# Editing a minibinder against a bS18 acetyltransferase

The starting design is a 74-residue minibinder that lays its sheet across a helix of the target and pairs its first strand with a target strand. The target is [ribosomal protein bS18]-alanine N-acetyltransferase from Alcaligenaceae. All structures and outcomes here come from prediction, and none has been measured.

Target sequence: MIASSIHLRAMTTADFPAVAAIESQVQTHPWTEQNFRDSYLGFHTMMVSEIAQKVVGFQVLMFGPDEAELLLIGVHPTYQQQGIGRQLLIAAEALAQQKQREAMLLEVRVSNTVAQHFYQRLGYEQVGRRKAYYPTLGGVREDALLFRKALAVPLEDH

Starting design: KIIENPVLIDLDDHYLVAFVNKKDDKQGVVFAPKNGKLKAEYMEGFTEEEIDEALEEVKEWLKENFGLEFEIIR

Predicted structure:
Amino acid sequence: MIASSIHLRAMTTADFPAVAAIESQVQTHPWTEQNFRDSYLGFHTMMVSEIAQKVVGFQVLMFGPDEAELLLIGVHPTYQQQGIGRQLLIAAEALAQQKQREAMLLEVRVSNTVAQHFYQRLGYEQVGRRKAYYPTLGGVREDALLFRKALAVPLEDH
Amino acid sequence: KIIENPVLIDLDDHYLVAFVNKKDDKQGVVFAPKNGKLKAEYMEGFTEEEIDEALEEVKEWLKENFGLEFEIIR
């Protein structure tokens, strides 16, 4: 598989229609434009990925004092299975390392075994489970699995 | 070639280029200030030769794919 050359840049409010359109195509309970606006006003790190100046993916990160959290990641269906999801995750980890965070955290639905295997192959380990975390279309809430990957942050004890 | 899955991250005053070492998937990050030279930001687990090769590969990849030209500083 040949990975496309992607370029990440800061998400702006002008991107919300494109990002929401992607999100609605890839999620059963998608973030709304208001959710993206709330993250933007909350100063989360929001990035879009472009190929030839076309938005093809996005991610939203939150930085705690010691750890980063990947709140949302999405890739346009036309561009899936081309390594873009891996590239977005690599970029998220690099941003977190530059901000000296010790780990990346993320949540994934217990039913999303594809995503679970994706993260596990990339060095994430399950560290917890949150009961009834995600809404579903049937009204019954779904558990989330919490995954964590330690990031290589230099320590001063040498 | 030793890098895999490179991604350009455009930030306010610099770029980052993030990738993995294809032999073991260990992460590498190159820092590229918009008024400066490329340098390794993170390449733990890379040999000295691999660091040199990755920096040259990133330099070439930036020129070929984005028209960005840098000199390297070790």
């Amino acid at each position: 598989m040949i990975a496309s050359s992607i370029h990440l840049r800061a998400m702006t409010t002008a991107d919300f229609p494109a990002v929401a359109a992607i999100e609605s195509q890839v999620q059963t309970h998608p973030w709304t434009e208001q959710n993206f606006r709330d993250s933007y006003l909350g100063f989360h790190t929001m990035m879009v990925s472009e190929i030839a100046q076309k938005v093809v993916g996005f991610q939203v990160l939150m930085f705690g004092p010691d750890e980063a959290e990947l709140l949302l990641i999405g890739v346009h269906p036309t561009y899936q299975q081309q390594g873009i999801g891996r590239q977005l995750l690599i970029a998220a980890e690099a941003l977190a390392q530059q901000k000296q965070r010790e780990a990346m955290l993320l949540e994934v639905r217990v039913s999303n075994t594809v995503a679970q295997h994706f993260y596990q192959r990339l060095g994430y380990e399950q560290v917890g489970r949150r009961k009834a975390y995600y809404p579903t279309l049937g009204g019954v809430r779904e558990d989330a699995l919490l995954f964590r990957k330690a990031l290589a942050v230099p320590l001063e004890d040498h | 070639k030793i890098i895999e899955n490179p991604v350009l991250i455009d930030l306010d005053d610099h770029y980052l280029v993030a990738f993995v070492n294809k032999k073991d998937d260990k992460q590498g990050v190159v820092f590229a200030p918009k008024n400066g030279k490329l340098k390794a930001e993170y390449m733990e687990g890379f040999t000295e030769e691999e660091i040199d090769e990755a920096l040259e590969e990133v330099k070439e990849w930036l020129k070929e794919n984005f028209g960005l030209e840098f000199e390297i500083i070790r």

Binder L8 and D10 make backbone hydrogen bonds with the target strand spanning I6 to L8. Binder V7, I9, L11, A18, V20 and V29 cover the target helix's nonpolar face: I90, A91, A94 and L95. At the margins, binder F66 rests against target S5 and H7, and binder Y42 reaches the target's C-terminal tail.

Each variant is compared with the reference, the best design so far. Edits always name binder residues.

## L8I, I9L and Y42E

What happens when two strand residues swap isomers and a tyrosine becomes an acid?

Prediction: With L8I, I9L and Y42E, the variant scores far below the reference. Binder I8 keeps its backbone pairing with target L8 but loses that with target I6, while binder L9 adds contact with target L8. Glutamate only grazes target Q97 and the tail, where tyrosine offers a broad ring. Either the shorter pairing or the missing ring could be responsible.

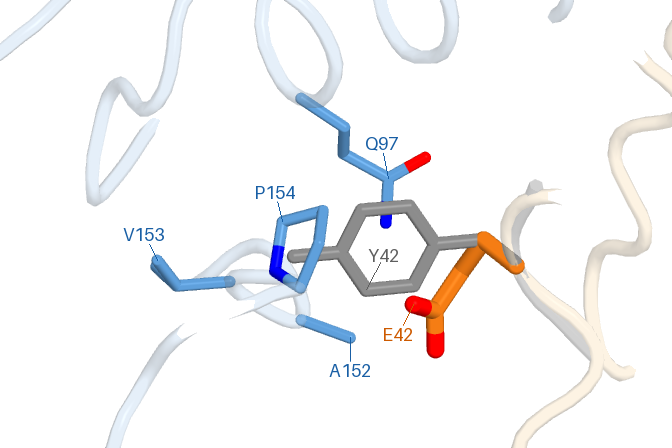
Y42E beside target Q97, A152, V153 and P154, with the old side chain gray, the new one orange and target residues blue. Each close-up shows one of several predicted models, with close polar atoms joined by dashes; the description keeps to bonds found in a majority of the models.

## N65R and F66A

How does the binder's helix take one longer side chain and one shorter?

Prediction: The modelled interface deteriorates under N65R and F66A. Arginine preserves the hydrogen bond to target S5, but alanine cannot replace the ring against target S5 and H7. Lost packing is a plausible cause, though binder N5 also parts from target R86, and binder Y42 from target V153.

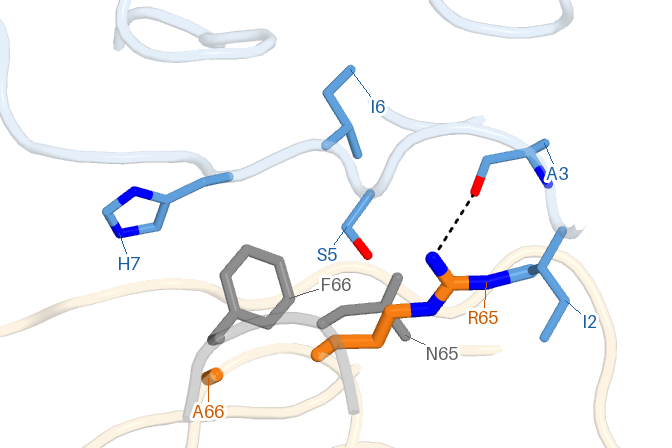
N65R and F66A near target S5, I6 and H7.

## H14S, A18F and Y42M

Suppose the sheet gives up two rings and acquires another elsewhere?

Prediction: H14S, A18F and Y42M together score far below the reference. The variant cannot be placed reliably, so its contacts are unknown. In the reference, binder H14 hydrogen-bonds to target Q98, binder A18 meets target I90, and binder Y42 lies against the tail. Phenylalanine may crowd the helix, but any of these edits could contribute.

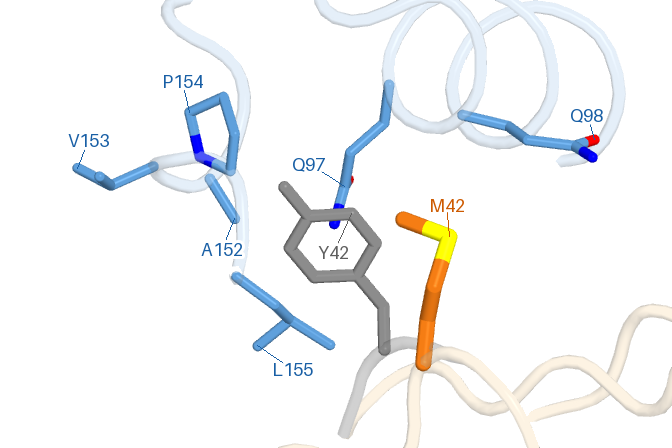
Y42M with target Q97, Q98 and A152 to L155.

## D25Q, V29A and F66M

What follows from removing a charge, trimming a valine and replacing a ring?

Prediction: D25Q, V29A and F66M put the variant below the reference. The salt bridge to target R86 becomes a hydrogen bond, alanine hardly reaches target A94, and methionine finds no lasting partner. Backbone bonds to target I6 and Q87 also disappear, and new contacts with target E93, A94 and A152 apparently fail to compensate.

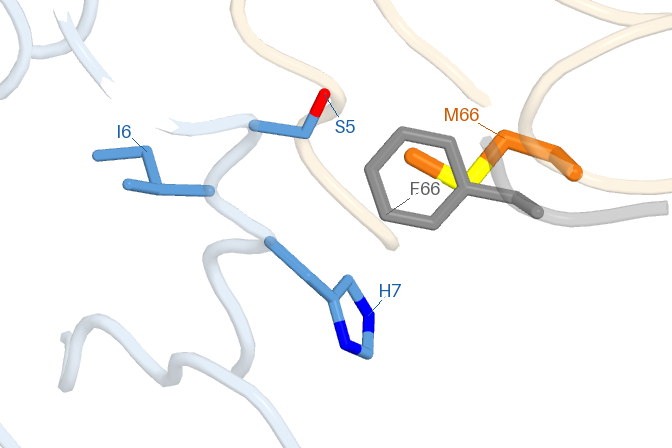
F66M beside target S5, I6 and H7.

## V7Q, A18F and Q27Y

How do larger side chains fare opposite the target helix?

Prediction: The modelled interface deteriorates sharply with V7Q, A18F and Q27Y, and no dependable arrangement emerges. Glutamine puts a polar group where valine fits among target I6, Q87 and A91, while tyrosine replaces a glutamine that only skims the helix. A18F again accompanies a large drop, which suggests crowding without proving it.

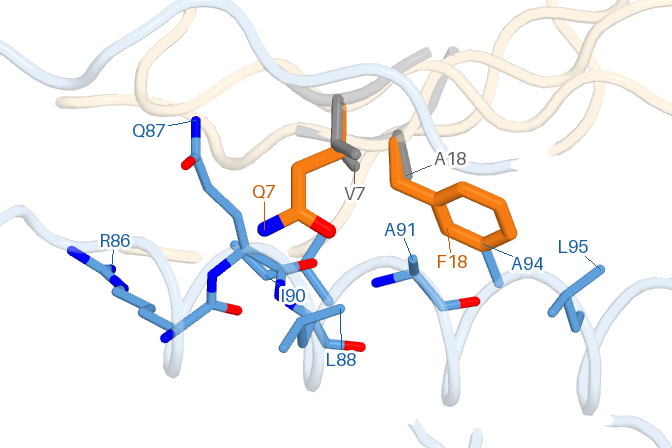
V7Q and A18F laid onto the earlier design's pose, near target Q87, I90, A91 and A94.

## A18P, F31K and E41A

What does a proline in the sheet do, alongside two changes of charge?

Prediction: With A18P, F31K and E41A, the modelled interface improves, and all three enter the reference. Proline keeps alanine's contact with target I90 and adds target A94. Although proline often disrupts strands, its compact ring may fill this shallow space. Neither residue at binder position 31 holds a target contact, and position 41 shifts its faint touch from target Q98 to P154. No edit is tested alone, so the credit stays shared.

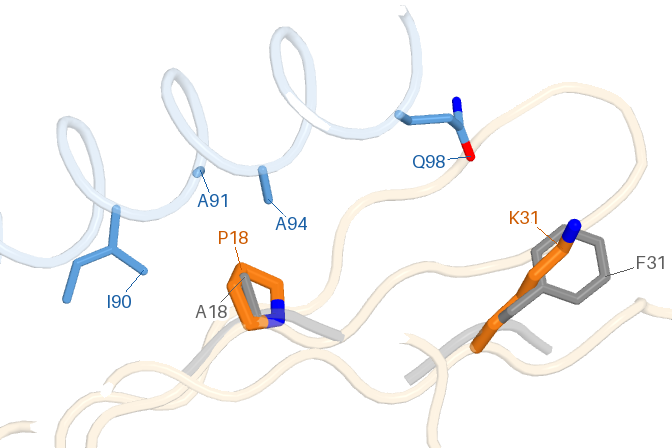
A18P and F31K with target I90, A91, A94 and Q98.

## I9G and D10S

How much do side chains matter on a strand that pairs through its backbone?

Prediction: The I9G and D10S variant scores far below the reference and has no trustworthy placement. Glycine removes the side chain nestled among target L8, A91 and L95, and serine replaces an aspartate that hydrogen-bonds to target H7. Glycine's flexibility may also loosen the strand pairing.

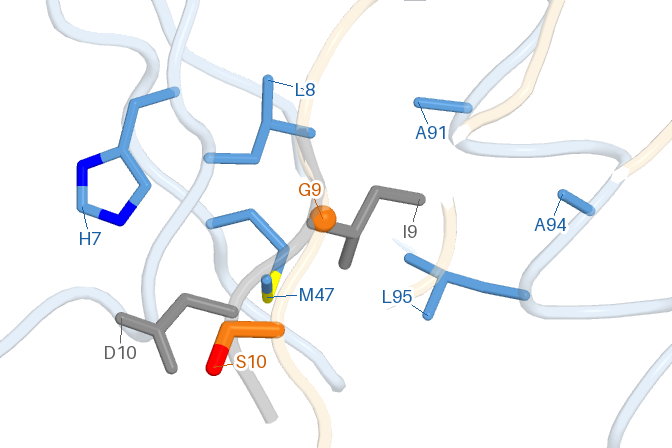
I9G and D10S laid onto the earlier design's pose, near target H7, L8, A91 and L95.

## F66M

What does methionine do at position 66 when nothing else changes?

Prediction: F66M alone scores below the reference. Methionine retains contact with target S5 but loses target H7, and binder N65 no longer nestles against that serine. This isolated edit suggests that a flat, rigid ring suits the histidine's neighborhood better than a flexible chain does.

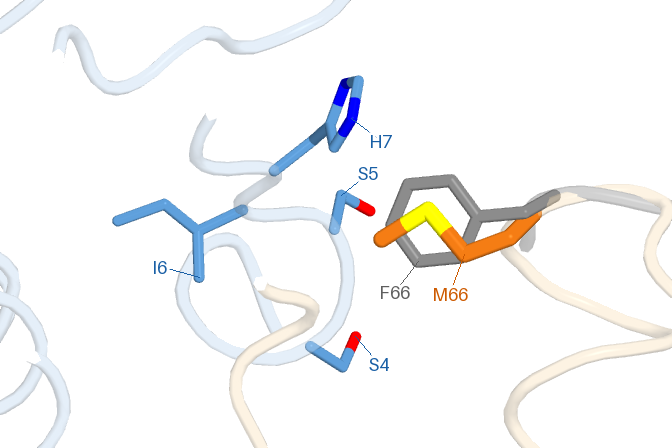
F66M beside target S4, S5, I6 and H7.

## L16V, Q27M and Y42K

Where does a mix of shorter, less polar and charged side chains lead?

Prediction: L16V, Q27M and Y42K score about level with the reference, which stays. Valine largely withdraws from target Q98, methionine exchanges a hydrogen bond to target E93 for nonpolar contact with target I90 and A94, and lysine meets target Q97 instead of A152. Gains and losses may cancel.

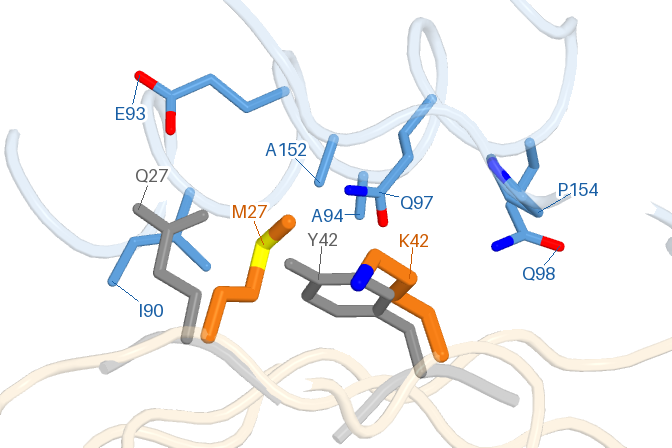
Q27M and Y42K with target I90, E93, A94, Q97 and A152.

## K39Y

Does it matter what occupies a position with no regular target partner?

Prediction: K39Y scores above the reference and is carried forward. Unlike lysine, tyrosine settles against target D157 and H158, and binder I73 gains contact with that histidine too. The ring probably gives the end of the tail a surface to rest on, extending the interface.

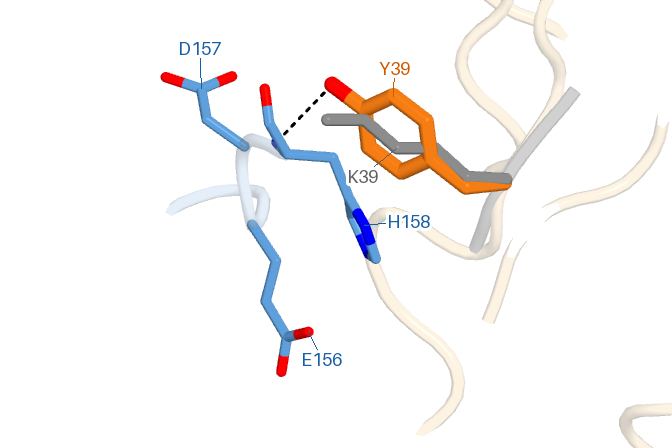
K39Y beside target E156, D157 and H158.

## I9L, D10W and N65S

What comes of leucine and tryptophan on the pairing strand, with serine in the helix?

Prediction: I9L, D10W and N65S leave the modelled interface about as good as before and are not kept. Leucine meets the same target residues as isoleucine: L8, A91 and L95. Tryptophan loses the hydrogen bond to target H7 but preserves that contact and the backbone pairing. Serine still hydrogen-bonds to target S5, though packing there thins. These positions seem tolerant while their main contacts survive.

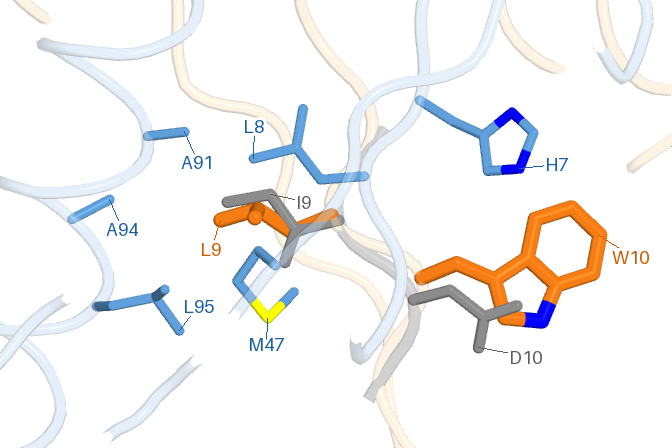
I9L and D10W with target H7, L8, M47, A91 and L95.

## D25N

What is the charge at position 25 worth?

Prediction: D25N makes little difference, and the reference stands. The salt bridge to target R86 fades to a glancing contact. Such a pair may contribute little because water competes for both charges.

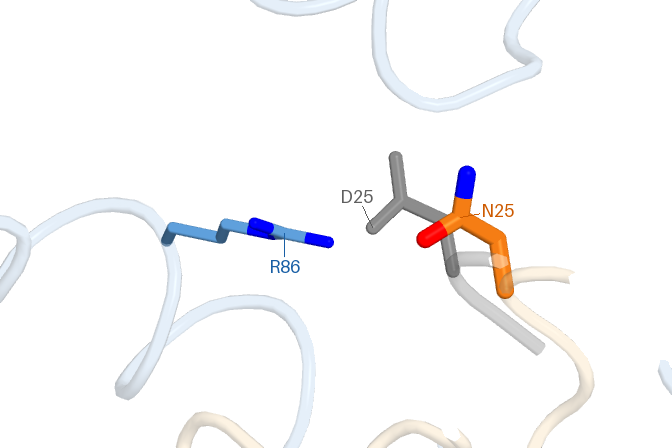
D25N beside target R86.

## N5P and Q27N

What if a loop stiffens while an amide side chain shortens?

Prediction: The modelled interface improves with N5P and Q27N, making this variant the reference. Binder P5 takes over from P6 in the backbone hydrogen bond to target Q87, and binder E4 gains a salt bridge with target R86. Binder N27 gives up contact with target I90 and hydrogen bonds to target E93 and K149. Proline may hold the loop in a favorable shape, but the edits are not separated.

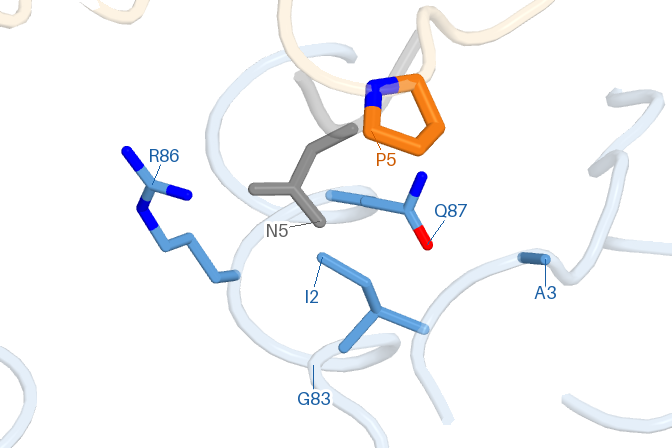
N5P near target G83, R86 and Q87.

## V7A and Y42F

How does the design respond to two small trims?

Prediction: V7A with Y42F scores below the reference. Phenylalanine preserves tyrosine's contacts with target A152 and V153. Alanine keeps target I6 but loses target Q87, and binder I9 separates from target L8. The contacts point toward V7A, although neither edit is isolated.

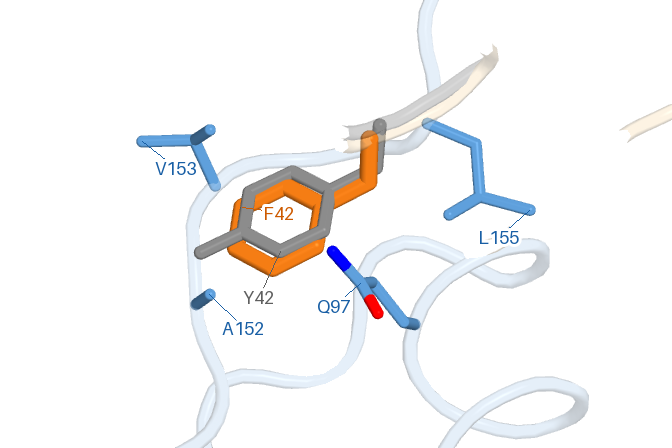
Y42F with target Q97, A152, V153 and L155.

## P18Y, D25S and N65S

What results from a tyrosine facing the target helix and serines at the margins?

Prediction: P18Y, D25S and N65S score far below the reference, with no reliable model of the complex. Earlier variants tolerate N65S and an uncharged position 25, so suspicion falls on P18Y. Proline sits against target I90, A91 and A94, where tyrosine, like phenylalanine, may be too large.

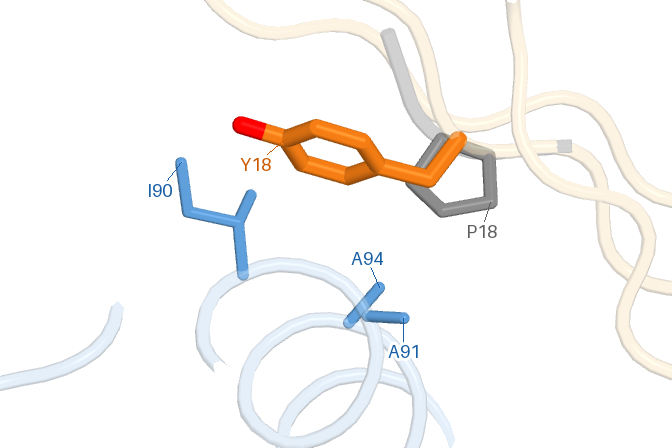
P18Y with target I90, A91 and A94.

## L11F and I73T

Suppose one nonpolar side chain grows while another turns polar?

Prediction: Under L11F and I73T, the modelled interface deteriorates. Phenylalanine meets target L95 as leucine does, and binder V20 gains contact with target I90, but threonine lets go of target H158. Reduced support for the tail is a reasonable inference, though the larger ring may also carry a cost.

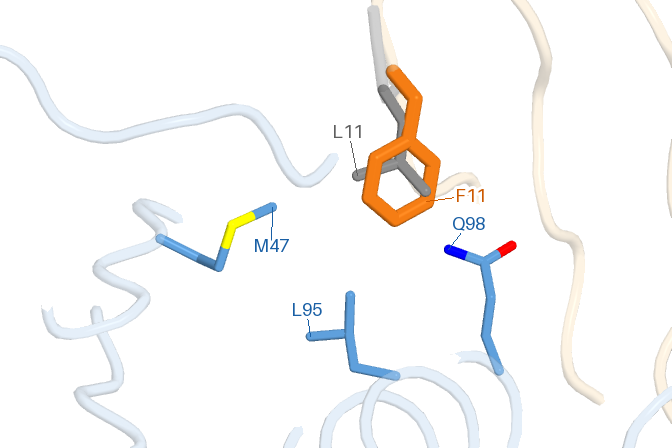
L11F beside target M47, L95 and Q98.

## E4W, I9Y and V29F

What do three added aromatic side chains bring?

Prediction: The variant with E4W, I9Y and V29F scores below the reference. Tyrosine keeps isoleucine's partners, reaches target M47, and hydrogen-bonds to target Q59 and the helix backbone. Phenylalanine trades target L155 for A94, Q97 and Q98. Tryptophan, however, forfeits the salt bridge to target R86, while binder L16, P18 and Y39 lose target L155, I90 and D157, respectively. The added bulk may win contacts by disturbing the fit elsewhere.

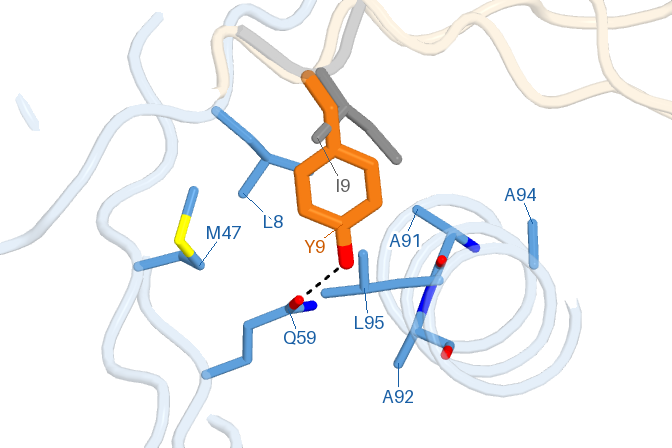
I9Y among target L8, M47, Q59, A91, A92 and L95.

## The design with N5P, A18P, Q27N, F31K, K39Y and E41A

The best design carries these six edits, scores far above the start and has a confidently predicted interface.

Final design: KIIEPPVLIDLDDHYLVPFVNKKDDKNGVVKAPKNGKLYAAYMEGFTEEEIDEALEEVKEWLKENFGLEFEIIR

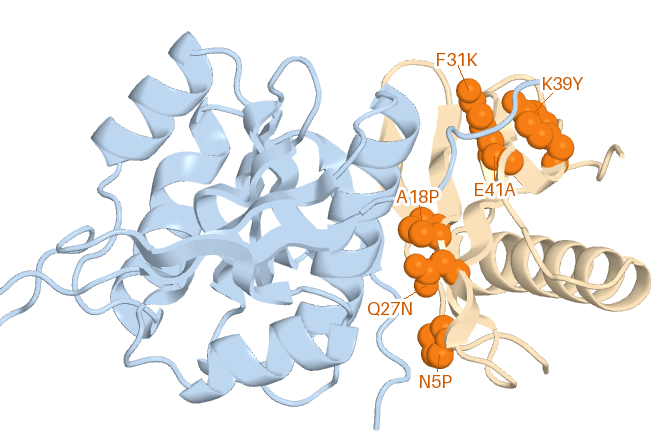
The whole final complex, with the target pale blue, the binder pale orange and side chains that differ from the start as orange spheres.

What, then, does this target want from a binder? The predictions favor a strand whose positions 8 and 10 pair with the backbone of target I6 and L8, supported by valine at binder position 7 and isoleucine or leucine at 9. They favor a compact residue at binder position 18, such as proline, against target I90, A91 and A94, and phenylalanine at 66 beside target S5 and H7.

They also favor holding the target's tail, with binder Y39 against target D157 and H158 and a nonpolar I73 alongside. In the final model, binder K31 forms a salt bridge with target D157, and binder A41 pairs with the backbone of target E156, though neither is tested alone.

The charge at binder position 25 appears dispensable. The predictions disfavor removing the ring at 66 and, on the less certain evidence of combined edits, placing an aromatic at 18, shrinking 7 or stripping the side chain from 9.